# Mutating a minibinder against a Persicobacter protein

The target is a fibronectin type III domain-containing protein from Persicobacter.

Target sequence: MMFRKLYMLFFGLVLVSCSKNEDPCSLTTPLATPATAVSAGQFKANWNKVSGANAYHLQVAATDDFSAMAQDIDLLAGPTEVLNLEANQTYYYRVSASVNNGNPTPFSNVVSVTTRPDAPLAKEATAIMAKSFQAHWQKEAGIREYKLFISTSNDFSKPSAYLKNFAGIVVEGDAAMVSGLQPNQVYYYRVKAIGQAGESEFSENTIAVLTEPGQ

Starting binder sequence: RRRSRRSRLRTRANTSDAFQALIQILRQLFRRARRRGQDHFTPDEIPILGKVIARLIEILERRQQ

Backbone model:
Amino acid sequence: MMFRKLYMLFFGLVLVSCSKNEDPCSLTTPLATPATAVSAGQFKANWNKVSGANAYHLQVAATDDFSAMAQDIDLLAGPTEVLNLEANQTYYYRVSASVNNGNPTPFSNVVSVTTRPDAPLAKEATAIMAKSFQAHWQKEAGIREYKLFISTSNDFSKPSAYLKNFAGIVVEGDAAMVSGLQPNQVYYYRVKAIGQAGESEFSENTIAVLTEPGQ
Amino acid sequence: RRRSRRSRLRTRANTSDAFQALIQILRQLFRRARRRGQDHFTPDEIPILGKVIARLIEILERRQQ
């Protein structure tokens, strides 16, 4: 009806007329836009709706030349969720549009997206003394820094001397000495990994530590 | 590749996370008693034990629903 006129006005483009029977010439190349809902194993790939298209071809790769293809997906519509990805990994995606079995458009621009790290596994404390203990967690591949959260409640609703404004403590490596504690007191800790794309979720488990009695 | 393995651990950990944390406190209390050569807890340990047991009972009662 009026979609042709609105489409041309929206971008201020003068579309080069092709033969009326050539589907790819009548479609504009999609514009891929930044990923959303980025987690450790998935993201939502985004692009504009291409007027007249009823199919899309999405490529997801670990390299920006798409030589290390992770997924190659045919879709009737999008945007779409991309699942089953490795954590803390950079991926690239591009998309093309088509009508039925016609020739597709060229691929869009390339978008990069980095998945978040996996949540680490917290481990039991060692060296438990009256006013200190050593917290531990499993090191995640490619992760240098972690955030350690310590509380006197198992829902982490109460700050401890170690929780400055509930922000957690940045620690390099897979262990931290926690000191300045009260004797004979229950403490809880959990951890997040810090990656390039932000933080992981909290560790799946919480560790409880009872400090030794005082003198 | 196998994110579902990590996800299955999370699901099981969510249902038992509080339970396991409470068990860790019990283990530490028993270790203290063993170090003293005792079969009982001290008066200042009793409130800690009471809170742990009450929370364990709450968790077990929810699982029966």

All structures and binding outcomes in this document are computed rather than measured.

## 1. Arg10→Asn

How does the binder mutation Arg10→Asn change binding to the target?

Prediction: It leaves binding about as it is. Arg10, in the binder's first helix, rests against target Glu204 and makes a backbone hydrogen bond with it. The shorter asparagine keeps no steady contact, which suggests that these interactions contribute little. The starting sequence remains the working design.

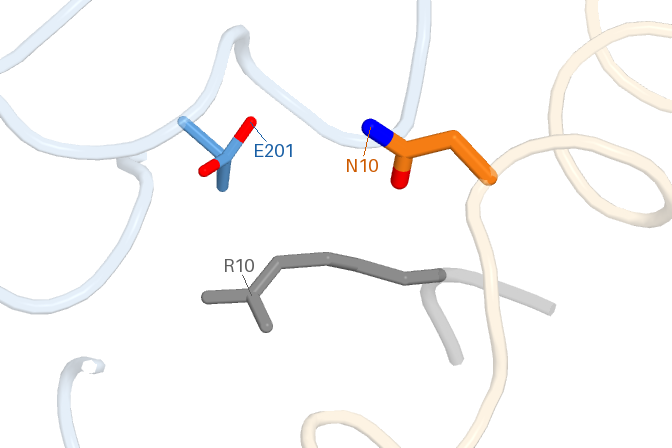
Arg10→Asn is shown near target Glu201, with the old binder laid onto the new pose, the old side chain gray, the new one orange and the target blue. Throughout, dashed lines are the polar contacts of just the one model drawn; the text counts only contacts that most of the models share.

## 2. Arg10→His

Should I worry that Arg10→His might harm binding?

Prediction: No, it seems to leave binding alone. Histidine lies against target Glu204 and hydrogen-bonds to it. Since asparagine does about as well without that contact, binder position 10 appears tolerant. The working design keeps Arg10.

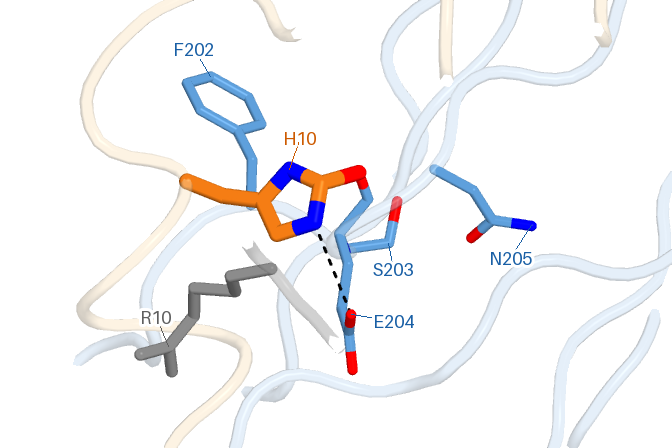
Arg10→His is shown beside target Phe202, Ser203, Glu204 and Asn205, with the old binder laid onto the new pose.

## 3. Leu9→Ile

Is the Leu9→Ile candidate expected to keep, gain or lose binding?

Prediction: It is likely to keep it. Leu9, in the binder's first helix, only grazes target Glu204, and isoleucine makes no lasting contact. Reshaping a hydrophobic side chain so peripheral probably matters little, and Leu9 stays.

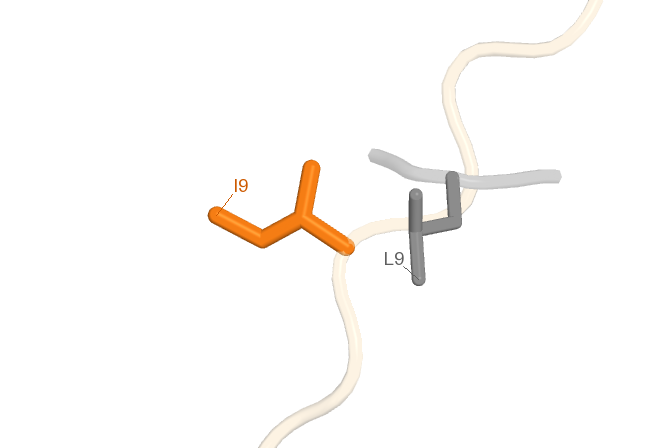
Leu9→Ile is shown with the old binder laid onto the new pose and no target residue close enough to draw.

## 4. Ile48→Glu

Is the Ile48→Glu candidate worth synthesizing if the goal is tighter binding?

Prediction: No, it probably binds worse. Ile48, in the binder's second helix, lightly touches target Asn184, Val186 and Leu210. The glutamate candidate cannot be placed on the target with confidence, so its contacts are unknown. One plausible reason for the loss is the cost of bringing a charge next to hydrophobic Val186 and Leu210. Ile48 stays.

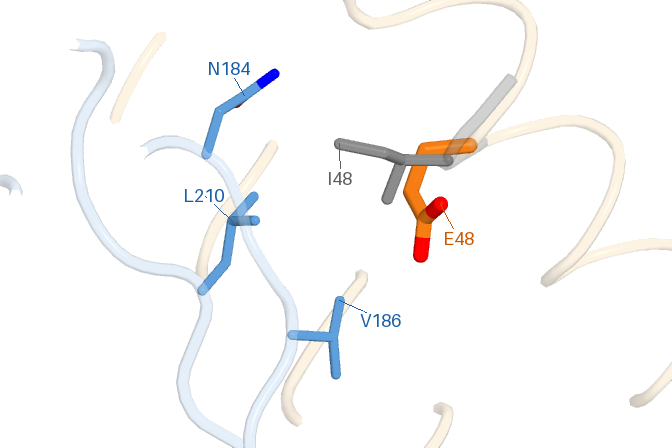
Ile48→Glu is shown near target Asn184, Val186 and Leu210, with the candidate laid onto the earlier design's pose.

## 5. Arg55→Glu

What does Arg55→Glu do to binding?

Prediction: It enhances binding. Arg55, in the binder's second helix, just brushes target Asn154, while glutamate has no steady partner in this model. Elsewhere, binder Asp17 loses its hydrogen bonds and packing with target Thr206.

These contacts do not explain the gain, though reducing the positive charge of an arginine-rich binder may help. This candidate becomes the working design.

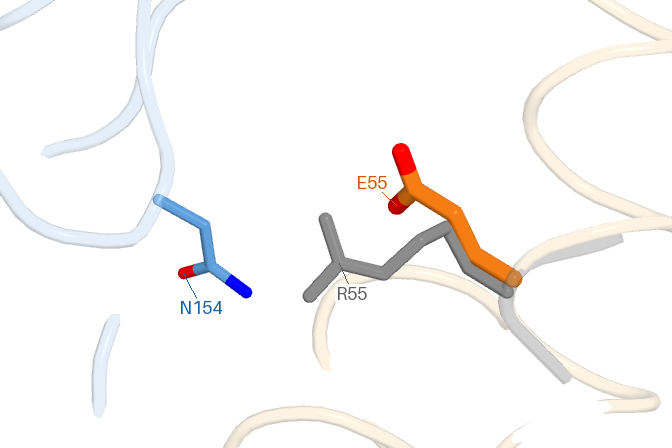
Arg55→Glu is shown beside target Asn154.

## 6. Ala21→Arg

What happens to affinity when Ala21→Arg is introduced into the binder?

Prediction: Affinity falls. Ala21, in the first helix, sits against target Tyr188, and arginine extends that contact to Thr206 and Ala208. Binder Asp17, Gln24 and Glu55 also gain contacts, but binder Ile25 leaves target Tyr188, and binder Gln28 loses its hydrogen bond to the target's Ala208 backbone.

The long, charged side chain may disturb a close fit that a methyl group allows. The working design keeps Ala21.

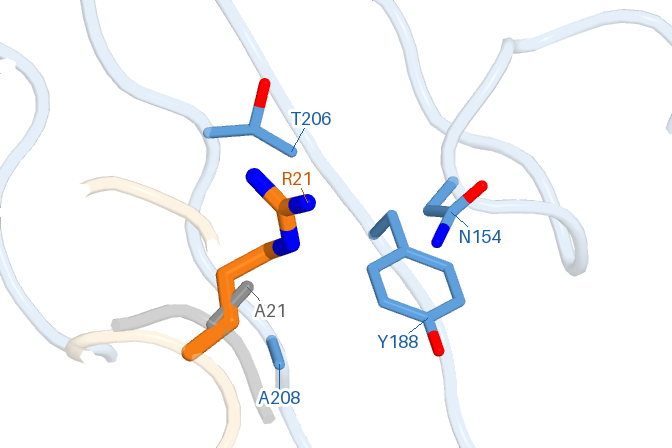
Ala21→Arg is shown among target Asn154, Tyr188, Thr206 and Ala208.

## 7. Ala13→Gln

Briefly, how does Ala13→Gln change binding?

Prediction: Binding stays much the same. At this position in the binder's first helix, alanine and glutamine both merely skim target Glu204. The added amide apparently finds nothing useful to do, and the mutation is not carried forward.

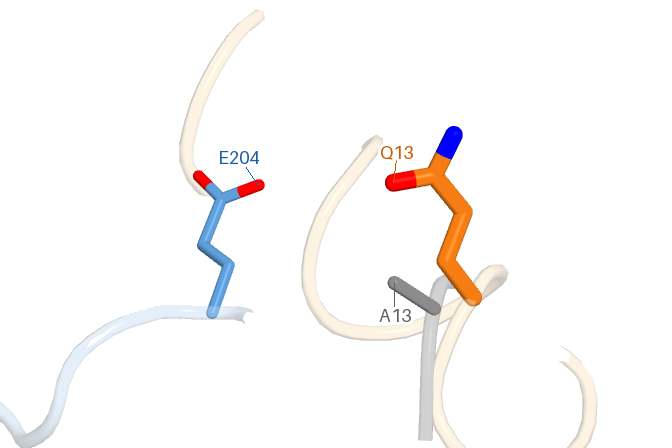
Ala13→Gln is shown beside target Glu204.

## 8. Ala21→Lys

Is there reason to worry about binding with Ala21→Lys?

Prediction: Yes, binding is expected to worsen. Binder Ala21 rests on target Tyr188, whereas the lysine candidate yields no reliable bound arrangement. Together with the arginine result, this suggests that long, positive side chains suit the site poorly, although size and charge cannot be separated as causes. Ala21 stays.

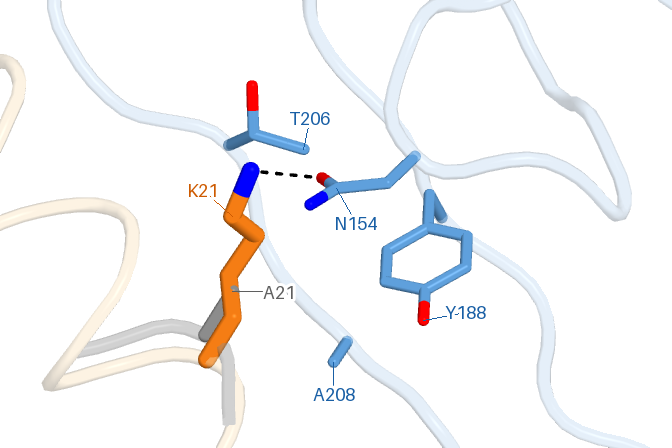
Ala21→Lys is shown with target Asn154, Tyr188, Thr206 and Ala208.

## 9. Leu9→Trp

Should we expect the Leu9→Trp candidate to keep, gain or lose binding?

Prediction: It probably keeps it. Tryptophan lies against target Glu204, which leucine hardly reaches, and binder Asp17 recovers its hydrogen bonds and packing with target Thr206. Extra contact along this part of the first helix seems to bring little benefit, so the working design retains Leu9.

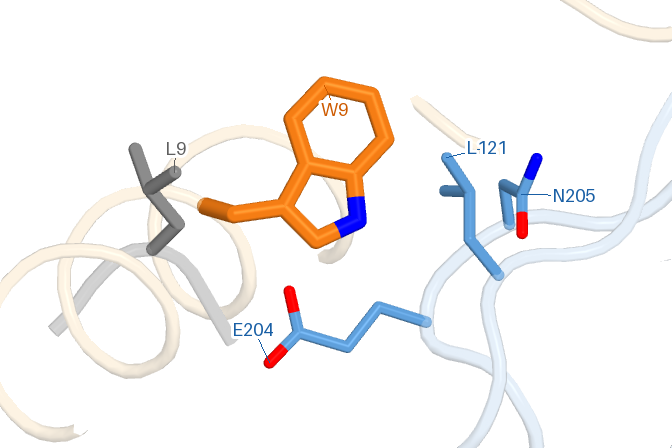
Leu9→Trp is shown near target Leu121, Glu204 and Asn205.

## 10. Arg27→Leu

For tighter binding, is the Arg27→Leu candidate worth making?

Prediction: Probably not, as binding looks unchanged. Arg27, in the binder's first helix, forms a salt bridge with target Glu124 in the starting model but has no stable partner in the working design. Leucine has none either, so there is presumably little to lose. Binder Asp17 again regains its contacts with target Thr206 without evident benefit. Arg27 stays.

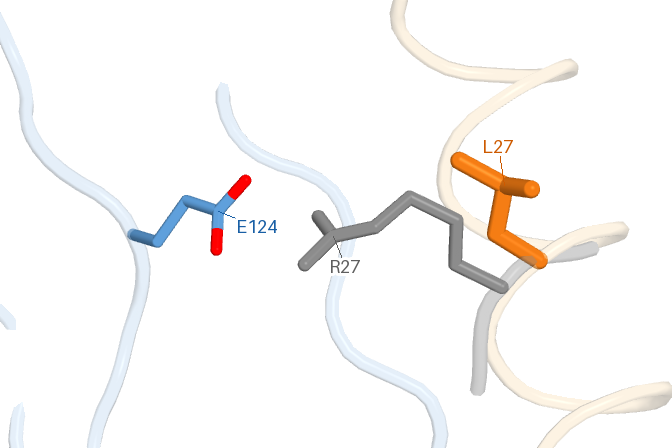
Arg27→Leu is shown beside target Glu124.

## 11. Gln24→Trp

What effect does Gln24→Trp have on binding?

Prediction: It impairs binding. Gln24, in the binder's first helix, lies against target Ile207 and hydrogen-bonds to the backbone of Ala208, both in a strand. Tryptophan touches target Ile128, Ala208 and Val209 but lacks that bond. Binder Gln28 also loses its bond to Ala208, and binder Ile25 parts from target Tyr188.

A slim amide probably satisfies the strand's backbone in a way that a bulky ring cannot. The working design keeps Gln24.

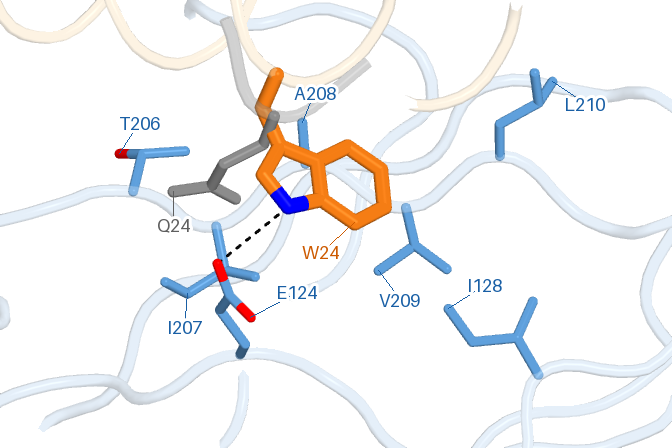
Gln24→Trp is shown with target Glu124, Ile128 and the stretch from Thr206 to Leu210.

## 12. Arg35→His

What happens to affinity when the binder carries Arg35→His?

Prediction: Affinity holds steady. Arg35, late in the first helix, forms a salt bridge with target Glu212, while histidine makes no persistent contact. Binder Ile25 also trades target Tyr188 for Val209. The bridge appears dispensable, as ion pairs exposed to water often are. The mutation is not kept.

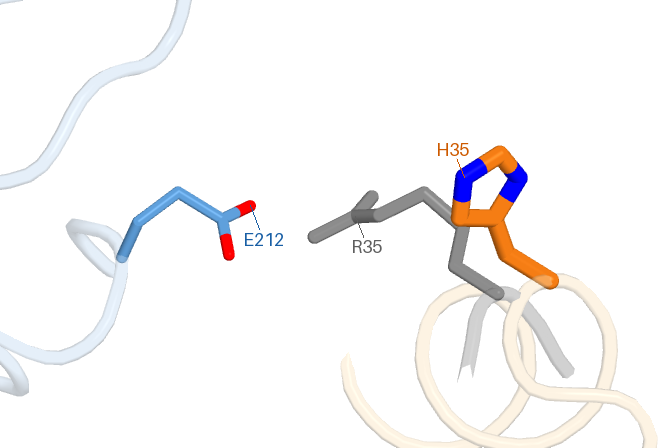
Arg35→His is shown beside target Glu212.

## 13. Arg32→Tyr

How does Arg32→Tyr change binding?

Prediction: It erodes binding. Arg32, in the binder's first helix, lies along target Leu210 and Pro213, hydrogen-bonds to Asn184 and the Thr211 backbone, and forms a salt bridge with Glu212. Tyrosine covers target Leu210 through Pro213 and bonds to the Leu210 backbone, and binder Ile25 gains contact with Leu210 too.

The added packing apparently cannot replace the polar network of arginine's charged tip. Arg32 stays.

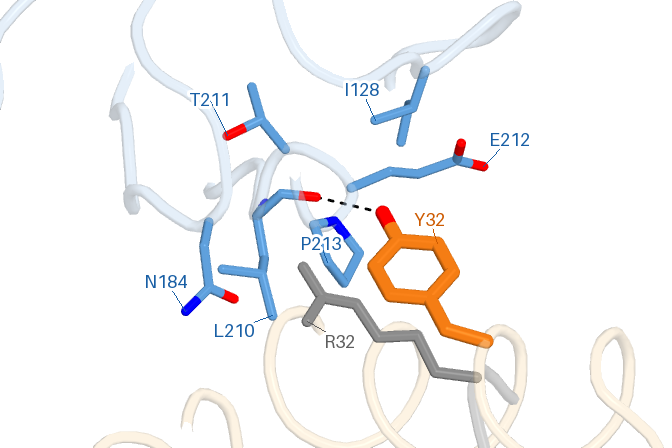
Arg32→Tyr is shown among target Ile128, Asn184, Leu210, Thr211, Glu212 and Pro213.

## 14. Asp17→Ala

Should I worry that Asp17→Ala might harm binding?

Prediction: No, it should enhance it. In the working design, Asp17 of the binder's first helix only brushes target Glu204, Asn205 and Thr206. Alanine is likewise in faint contact with Glu204 and Thr206.

No new contact explains the gain. Removing a carboxylate may ease repulsion from Glu204, or spare the cost of pulling water from a poorly paired charge. Ala17 joins Glu55 in the working design.

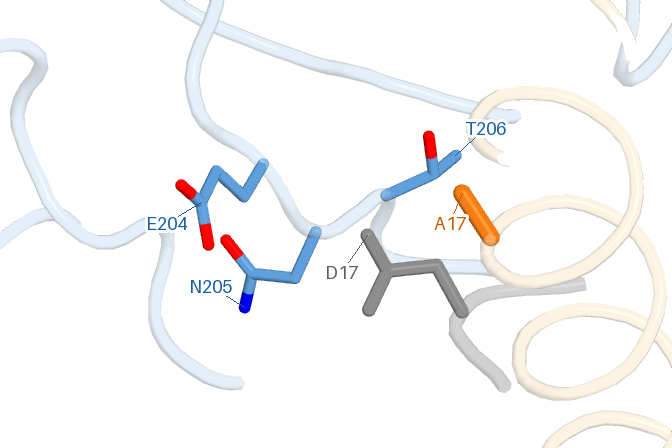
Asp17→Ala is shown near target Glu204, Asn205 and Thr206.

## 15. Ile25→Val

Is the Ile25→Val candidate expected to keep, gain or lose binding?

Prediction: It is likely to gain binding. Ile25, in the binder's first helix, now rests on target Val186 and Ala208. Valine sits against Val186 and Tyr188, and binder Glu55 gains a hydrogen bond to target Asn154.

Valine is still branched and hydrophobic but is one carbon smaller, which may let the helices settle more comfortably on the target. The mutation is carried forward.

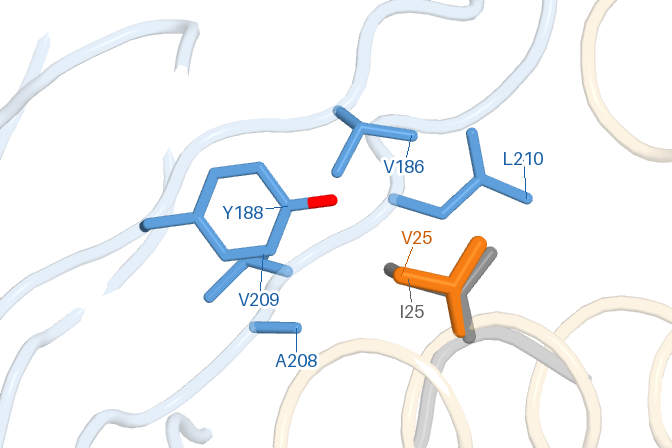
Ile25→Val is shown among target Val186, Tyr188, Ala208, Val209 and Leu210.

## What the target wants from a binder

The best design combines Asp17→Ala, Ile25→Val and Arg55→Glu. It is predicted to bind far better than the starting design, with a confidently modelled interface.

Final sequence: RRRSRRSRLRTRANTSAAFQALIQVLRQLFRRARRRGQDHFTPDEIPILGKVIAELIEILERRQQ

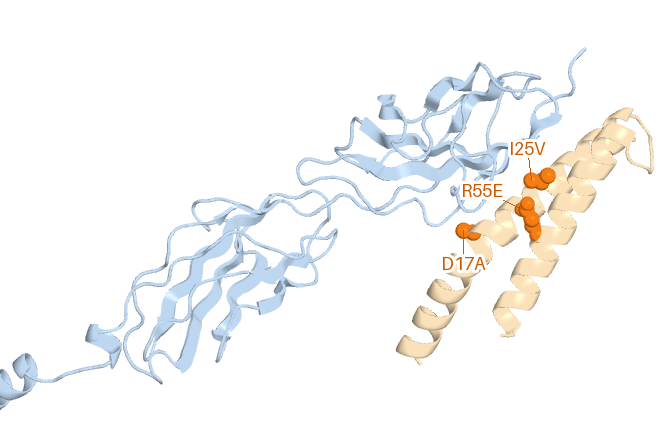
The final complex is shown with the target pale blue, the binder pale orange and the side chains that differ from the start as orange spheres.

The predictions favor a helix that meets the target's Ile207–Thr211 strand with hydrogen-bonding side chains. Binder Gln24 bonds to the backbone of target Thr206 and Ala208, and binder Gln28 to that of Ala208 and Leu210. Binder Arg32 links target Asn184 with the Thr211 backbone while lying along Leu210 and Pro213.

Beside this polar row, the models favor compact nonpolar residues: binder Ala21 against target Tyr188 and Thr206, and binder Val25 against target Val186 and Tyr188. Binder Leu29 covers target Leu210, and binder Arg31 pairs with target Glu124, though these two and Gln28 are untested by mutation. Elsewhere in the binder, the predictions prefer alanine to aspartate at 17, isoleucine to glutamate at 48, and glutamate to arginine at 55.

The mutations tried at binder positions 9, 10, 13, 27 and 35 make little predicted difference. The predictions argue against long, positive side chains at 21, acids at 17 and 48, and aromatic rings that give up the polar bonds of Gln24 or Arg32 for more packing.